# Reworking an antibody against a DUF971 protein

The starting design is an antibody Fv that sits against the β-strands of a DUF971 domain-containing protein from a Chlamydiota bacterium. The target sequence may be just one domain of that protein.

Target: MKEILLEMRQIGATTIELTYSDGVIKKLHLETVQKNCGCTRCKGGQAVAHPGVSVSKVSTVGRFGLKFYFLKGCQQGIYGHKQLRDIPCDF

Starting design: VH: EVQLVESGGDLVKPGGSLKLSCAASGFTFSWAALSWVRQTPDKRLEWVATIRFDGRGKYYPDTVKGRFTISRDNAKNTLYLQMSSLKSEDTAMYYCTRRAYDRDGTVLGLGYWGQGTSVTVSS VL: NIMMTQSPSSLAVSAGEKVTMNCKSSQSLFSSLQNKNLLAWYQQKPGQSPKLLIYWASNRYSGVPDRFTGSGSGTDFTLTISSVQTEDLAVYYCHQVLNLVILTFGGGTKLEIK

Backbone model:
Amino acid sequence: MKEILLEMRQIGATTIELTYSDGVIKKLHLETVQKNCGCTRCKGGQAVAHPGVSVSKVSTVGRFGLKFYFLKGCQQGIYGHKQLRDIPCDF
Amino acid sequence: EVQLVESGGDLVKPGGSLKLSCAASGFTFSWAALSWVRQTPDKRLEWVATIRFDGRGKYYPDTVKGRFTISRDNAKNTLYLQMSSLKSEDTAMYYCTRRAYDRDGTVLGLGYWGQGTSVTVSS
Amino acid sequence: NIMMTQSPSSLAVSAGEKVTMNCKSSQSLFSSLQNKNLLAWYQQKPGQSPKLLIYWASNRYSGVPDRFTGSGSGTDFTLTISSVQTEDLAVYYCHQVLNLVILTFGGGTKLEIK
Repeated sequence: MKEILLEMRQIGATTIELTYSDGVIKKLHLETVQKNCGCTRCKGGQAVAHPGVSVSKVSTVGRFGLKFYFLKGCQQGIYGHKQLRDIPCDF
Repeated sequence: EVQLVESGGDLVKPGGSLKLSCAASGFTFSWAALSWVRQTPDKRLEWVATIRFDGRGKYYPDTVKGRFTISRDNAKNTLYLQMSSLKSEDTAMYYCTRRAYDRDGTVLGLGYWGQGTSVTVSS
Repeated sequence: NIMMTQSPSSLAVSAGEKVTMNCKSSQSLFSSLQNKNLLAWYQQKPGQSPKLLIYWASNRYSGVPDRFTGSGSGTDFTLTISSVQTEDLAVYYCHQVLNLVILTFGGGTKLEIK
């Protein structure tokens, strides 16, 4: 089966876990996700991640990826499922 | 505490339809994938359906594909199973179930099961 | 699909006896990513829902007595009850945790106490 994002878990205020159909679990600080923002402004070399940043909401954007509503910093990025899966785990 | 409560099981005739519900609480429902598993009278456990956290992915074995539809209402924290064209082979106890994880975030197995709801398909 | 086969289908023993039941999978359940054999065992007592008993082939879930021992790796797994108690009357199922979408279970082993 192709790897698909099945579910998510938030661990405390600042960590998210992403579970894929093949059993891969990505364990990421939300700061690390924010560092990987691909929006035009952040890709221009000025991606700024806030230590200890949290989210109010995470939503799907069609079948392409997730949008993270960070409490601080850039909220413009849409994070592709492959992009998120390729980020090295923080722990 | 995580709770899953199934309802809607009934006695129905072959060819009939039925909609099961699973009311969920104690976790962030809209982030969790869920499954229906049924137990036939001979005590075998059979997977029936899996749904992705956002409802965009729905998966079935060939035995129910085209007849059963899994769905979810994330605003109501409720999982559904719409069954149609029911056959005697669909007679079973239907469970909704969810994975458990350890403290470090690794999957353990199906740690949460409801009490089940009974479906009997008989003329 | 990952096929799961259990044996025996049923057995009956006296309280205090040791029992062993087996589970085979059609492909290896070893995950190199997690360095674990992704095999779970469930216990279902009469009139109850299944309950997670063993995870990662050999780890007892919370509250499970130490007389229950899971072992094995790859494709071959064993559940052992070292001294069966009357409350262990149940059907025991194995389940592969490698594919998280398509859930497959062994056919069950029914344990009866004489």

Numbering runs sequentially along each chain. Heavy-chain Trp31, Ala33 and Phe53 line the target strand from Leu6 to Met8, while heavy-chain Arg99 and Tyr101 meet its Glu7. The light chain touches the target around Ser21 and Gly23.

The structures are computed, as is every verdict on whether binding rises, falls or holds. Each round is compared with the baseline, the best design so far.

## 1. What do heavy-chain A32Y + A33K + Y101E and light-chain L100T do?

They are predicted to destabilize the complex severely, and no reliable pose emerges. Heavy-chain Ala33 and Tyr101 both hydrogen-bonded to target Glu7, and light-chain Leu100 paired its backbone with target Ser21. A glutamate at 101 could repel Glu7, but no single replacement can be blamed.

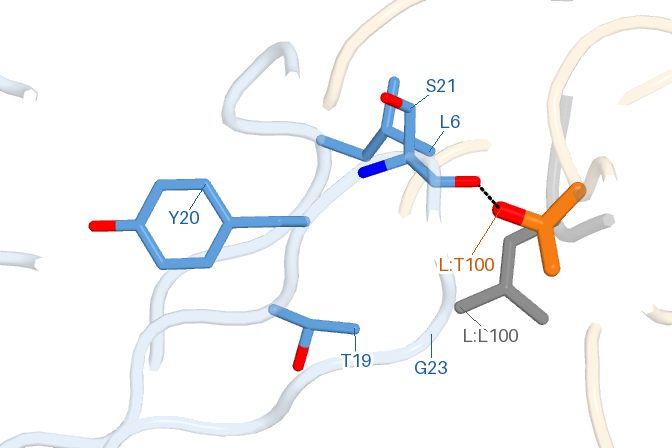
Light-chain L100T near target Leu6, Ser21 and Gly23, with the old side chain gray, the new one orange and the target blue. In every panel, a dashed line is a polar contact in that particular model; only those that persist from model to model count as bonds in the text.

## 2. How does light-chain L33A compare?

Predicted affinity is about the same, so the baseline stays. Leucine only grazed target Val24, and alanine makes no lasting contact. This peripheral touch seems to contribute little.

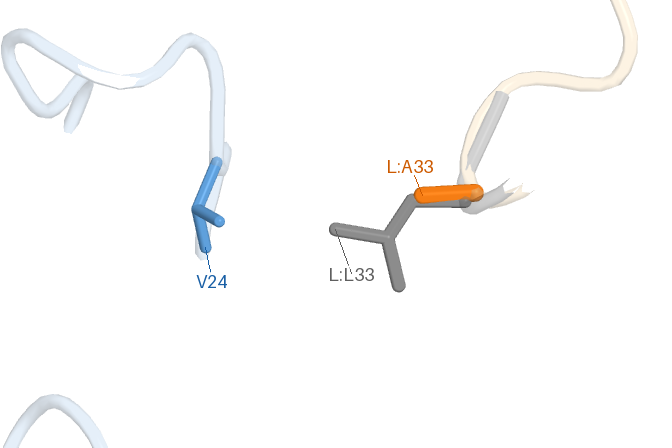
Light-chain L33A beside target Val24.

## 3. What happens with heavy-chain W31E?

It is expected to hurt badly. Tryptophan lay against target Met8, Arg9, Gln10, Ile16 and Val58, with a backbone hydrogen bond to Met8. With glutamate, the binder cannot be placed confidently. A smaller, charged side chain is probably a poor cover for this partly nonpolar patch.

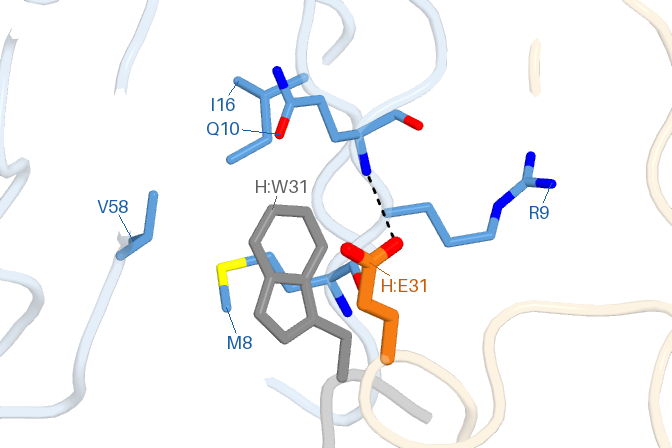
Heavy-chain W31E with target Met8, Arg9, Gln10, Ile16 and Val58.

## 4. What about heavy-chain W31Y?

This replacement is predicted to boost binding and enters the baseline. Tyrosine keeps the backbone bond to target Met8 and still rests against Met8 and Val58. It covers less of the target, but its hydroxyl hydrogen-bonds to the Val58 backbone. That polar anchor plausibly outweighs the lost coverage.

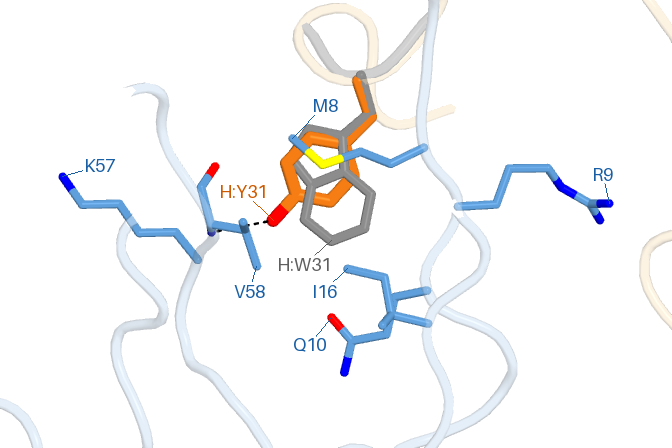
Heavy-chain W31Y with target Met8, Gln10, Ile16 and Val58.

## 5. How do heavy-chain A32D + R52L and light-chain L33A + Q34M fare?

The variant scores far below the baseline, and its pose is uncertain. Heavy-chain Arg52 and light-chain Gln34 had hydrogen-bonded to the backbones of target Leu5 and Gly23, respectively, which their new side chains cannot do. Heavy-chain Asp32 would also bring negative charge near target Glu7. These effects cannot be separated.

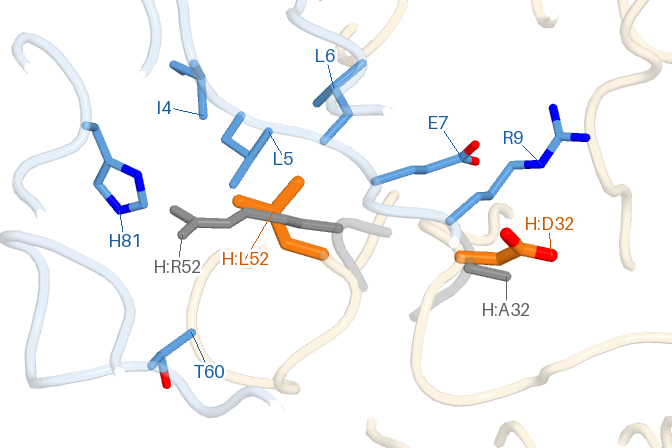
Heavy-chain R52L + A32D near target Leu5, Leu6 and Glu7.

## 6. What does heavy-chain R99L change?

Predicted affinity is much lower, with no dependable pose. Arginine formed a salt bridge with target Glu7, which uncharged leucine cannot replace. With this baseline's surrounding residues, that charge pairing appears important.

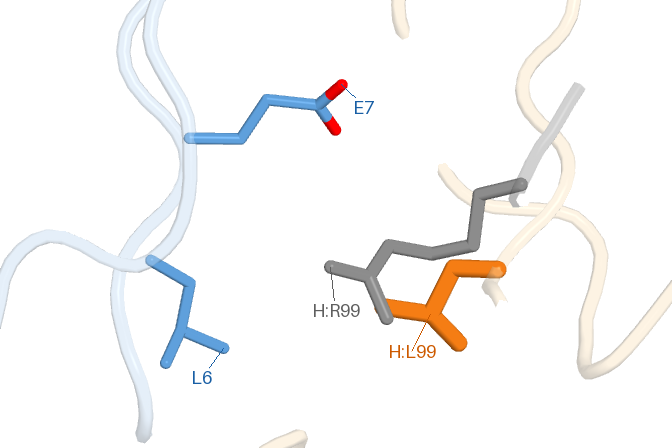
Heavy-chain R99L beside target Leu6 and Glu7.

## 7. What follows from heavy-chain Y101A?

It is predicted to diminish binding sharply. Tyrosine hydrogen-bonded to target Glu7 and Thr19 and leaned on Glu7 and Arg9, whereas alanine just brushes Arg9. Contacts appear elsewhere, including a bond from the heavy-chain Asp102 backbone to target Arg9, but they apparently cannot make up for the ring and hydroxyl.

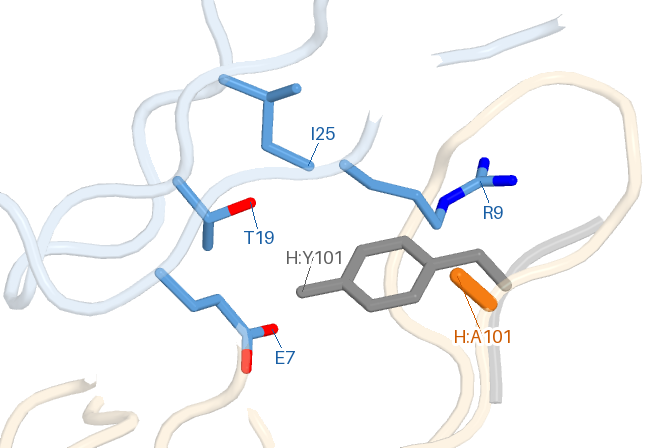
Heavy-chain Y101A with target Glu7, Arg9 and Thr19.

## 8. Where does heavy-chain Y31R + A33P lead?

The pair is expected to hurt greatly, and the binding position becomes unclear. Arginine gives up the ring that rested on target Met8 and Val58. Proline lacks a backbone NH, which may cost the hydrogen bond Ala33 made to target Glu7. Either could be responsible.

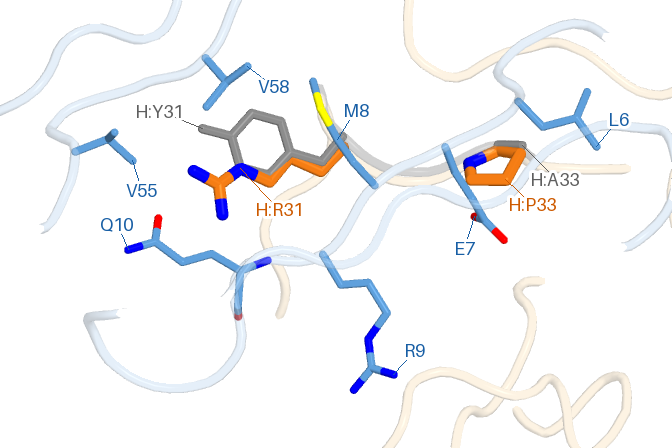
Heavy-chain Y31R + A33P laid onto the earlier design's pose, near target Glu7, Met8 and Val58.

## 9. What comes of heavy-chain D54H + R98Q + D104Y + T106W?

The set scores well below the baseline and yields no trustworthy pose. Asp54 touched target Thr60, the Asp104 backbone bonded to target Lys27, and Thr106 skimmed target Ile25 and Lys27. Arg98 had no steady contact. The bulkier residues might crowd the interface or reshape CDR-H3, but the cause is unresolved.

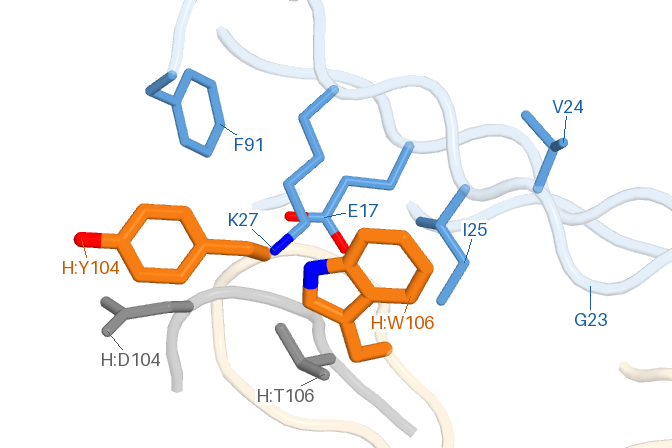
Heavy-chain D104Y + T106W laid onto the earlier design's pose, near target Ile25 and Lys27.

## 10. How does heavy-chain Y101F perform?

Predicted affinity is lower, though the drop is smaller than with alanine. Phenylalanine keeps the ring against target Glu7 and Arg9 but loses the hydrogen bonds to Glu7 and Thr19. Together, the two replacements suggest that both ring and hydroxyl contribute.

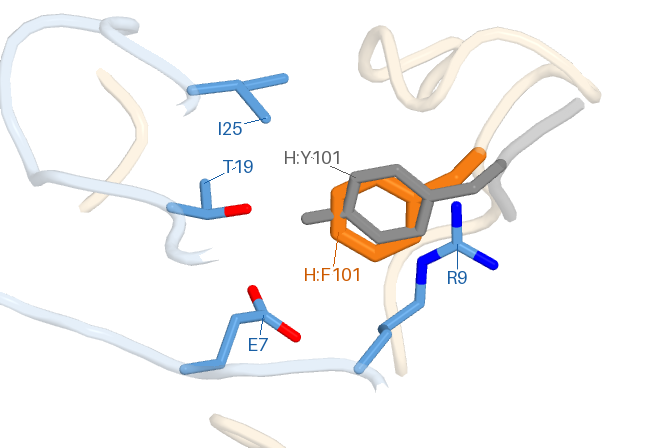
Heavy-chain Y101F with target Glu7, Arg9 and Thr19.

## 11. What do heavy-chain A33G + D54F and light-chain L100Y + V101S do?

They are predicted to diminish binding greatly, and the binder adopts a different pose. Heavy-chain Gly33 loses hold of target Leu6 and Glu7, while position 54 moves from target Thr60 to Ser21, Asp22 and Gly23. Light-chain Tyr100 now meets target Glu7 and Arg9, and light-chain Ser101 hydrogen-bonds to Arg9. The new arrangement seems a poor substitute for the old one.

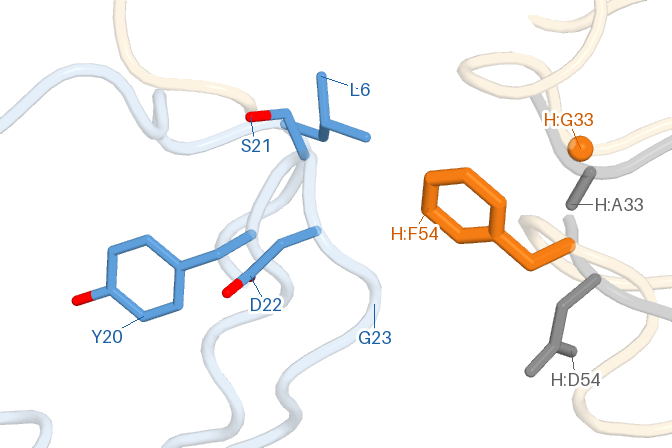
Heavy-chain D54F + A33G, with the old binder laid onto the new pose, near target Ser21, Asp22 and Gly23.

## 12. What about heavy-chain A32S + F53W + R99L and light-chain L33K?

The combination is predicted to stabilize the complex, and all four replacements join the baseline. Heavy-chain Trp53 keeps the backbone bond to target Leu6 and reaches Ser59 and Leu66, giving up side-chain contact with Leu6 and Thr60. Heavy-chain Ser32 still only grazes target Glu7.

There are apparent costs. Heavy-chain Leu99 forfeits the Glu7 salt bridge, heavy-chain Arg52 loses its bond to target Leu5, and light-chain Lys33 sits near the like charge of target Arg85. The larger ring at 53 may compensate, but it is not tested alone. Since R99L by itself scored far below its baseline, its effect evidently depends on the accompanying residues.

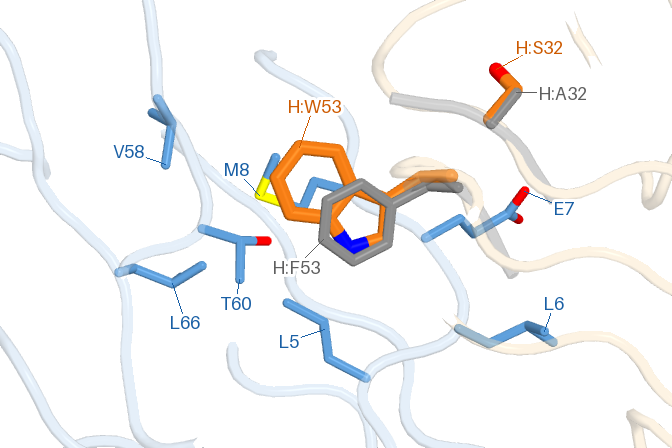
Heavy-chain F53W + A32S with target Leu5, Leu6, Glu7, Met8 and Leu66.

## 13. What is the effect of heavy-chain R56W?

Predicted binding is essentially unchanged, and Arg56 stays. Arginine touched target Thr60 and hydrogen-bonded to the Gly62 backbone, while tryptophan lies against both without that bond. The extra surface contact may roughly balance the loss.

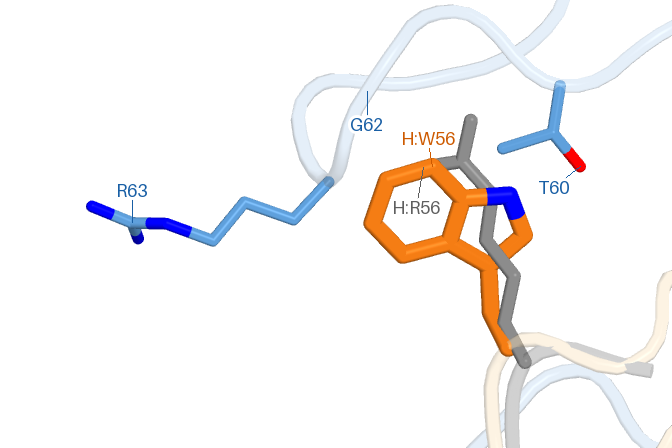
Heavy-chain R56W beside target Thr60, Gly62 and Arg63.

## 14. How does heavy-chain Y31E + A33I turn out?

Predicted affinity is far lower, and no convincing pose is found. As in round 3, glutamate removes the aromatic ring from target Met8 and Val58. Branched isoleucine may also be too large where alanine fitted against target Leu6 and Glu7, though its share is unknown.

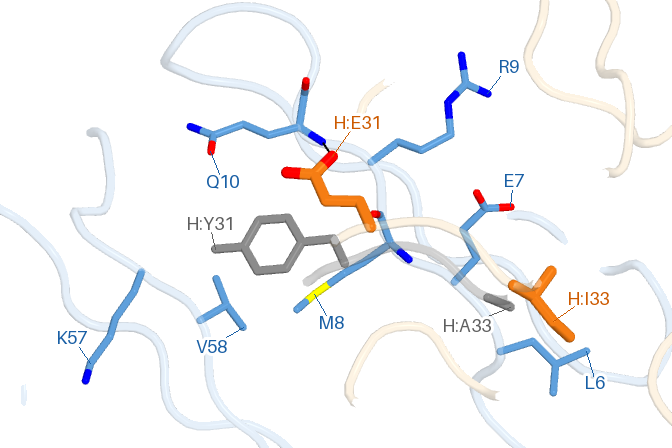
Heavy-chain Y31E + A33I near target Leu6, Glu7, Met8 and Val58.

## 15. What do heavy-chain V107L and light-chain Q34L bring?

They are expected to help, and both are carried forward. Heavy-chain Val107 brushed target Thr19 and Ile25, and leucine brushes only Ile25. Light-chain Leu34 drops glutamine's bond to the target Gly23 backbone and makes no steady contact. The contacts do not explain this gain.

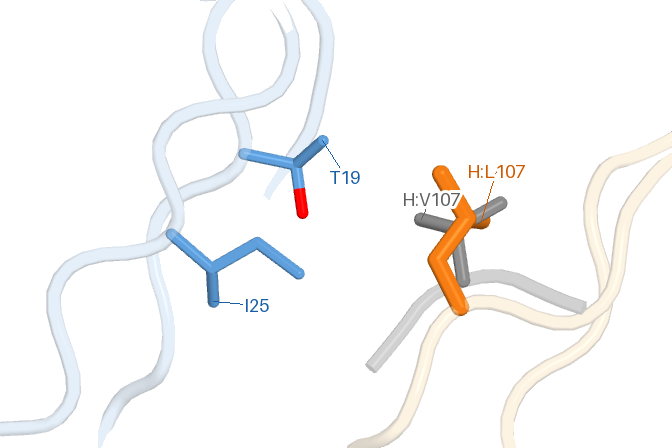
Heavy-chain V107L near target Thr19 and Ile25.

## 16. What happens with heavy-chain A33L + L99K + G105L and light-chain L100I?

They are predicted to destabilize the complex strongly, leaving the pose in doubt. Heavy-chain Ala33 sat against target Leu6, and heavy-chain Gly105 skimmed target Glu17, Ile25 and Lys27, so leucines may crowd both spots. Light-chain Ile100 alters a side chain that touched target Leu6 and Ser21. Heavy-chain Lys99 could in principle pair with target Glu7, but any benefit is hidden here.

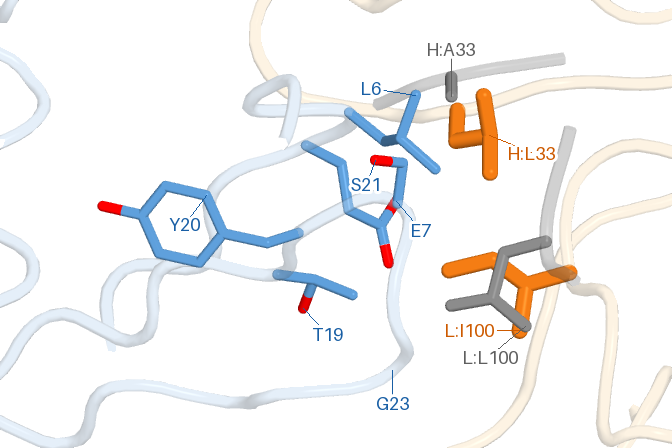
Light-chain L100I and heavy-chain A33L near target Leu6, Glu7 and Ser21.

## 17. How do heavy-chain Y31T + Y101L + G105E and light-chain V101F compare?

This variant scores far below the baseline, with no credible pose. It removes the heavy-chain tyrosines that bonded to target Val58, Glu7 and Thr19, a likely cost given earlier rounds. Heavy-chain Glu105 could also repel target Glu17, and light-chain Phe101 adds bulk where valine met target Ile4 and Ser21.

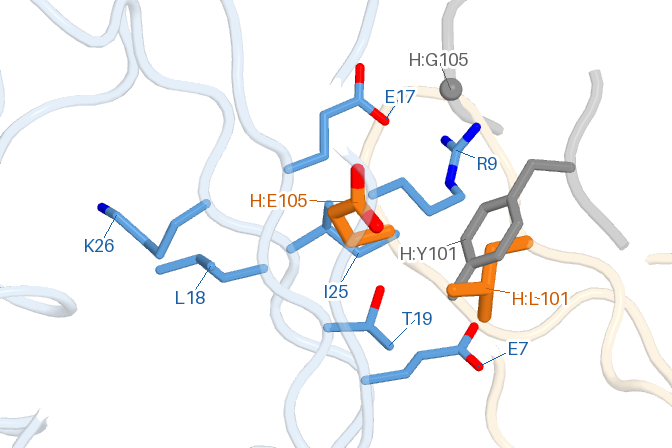
Heavy-chain G105E + Y101L laid onto the earlier design's pose, near target Glu7, Glu17 and Thr19.

## The final design and what the target wants

The best design comes from round 15 and carries heavy-chain W31Y + A32S + F53W + R99L + V107L and light-chain L33K + Q34L. Its predicted affinity is far higher than the starting design's, and its interface is modelled with confidence.

Final design: VH: EVQLVESGGDLVKPGGSLKLSCAASGFTFSYSALSWVRQTPDKRLEWVATIRWDGRGKYYPDTVKGRFTISRDNAKNTLYLQMSSLKSEDTAMYYCTRLAYDRDGTLLGLGYWGQGTSVTVSS VL: NIMMTQSPSSLAVSAGEKVTMNCKSSQSLFSSKLNKNLLAWYQQKPGQSPKLLIYWASNRYSGVPDRFTGSGSGTDFTLTISSVQTEDLAVYYCHQVLNLVILTFGGGTKLEIK

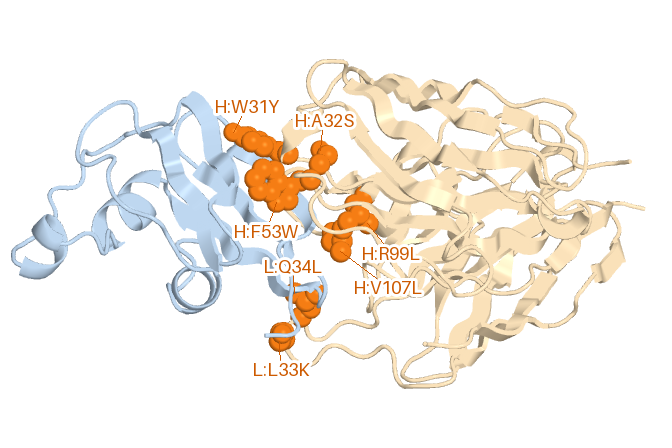
The final complex, with the target pale blue, the binder pale orange and side chains that differ from the start as orange spheres.

The predictions favor a binder that follows the target's Leu6 to Met8 strand through backbone hydrogen bonds from heavy-chain 31, 33 and 53, with light-chain Leu100 pairing with target Ser21. The clearest side-chain preferences are tyrosines: heavy-chain 31 covers target Met8 and bonds to the Val58 backbone, while heavy-chain 101 bonds to target Glu7 and Thr19. Tryptophan at heavy-chain 53, reaching target Leu66, and alanine at heavy-chain 33 also appear suitable, although neither position is varied alone.

Light-chain 33 and heavy-chain 56 look more tolerant. The predictions argue against glutamate at heavy-chain 31, losing the ring or hydroxyl at heavy-chain 101, and removing the heavy-chain Arg99 salt bridge to target Glu7 without accompanying changes.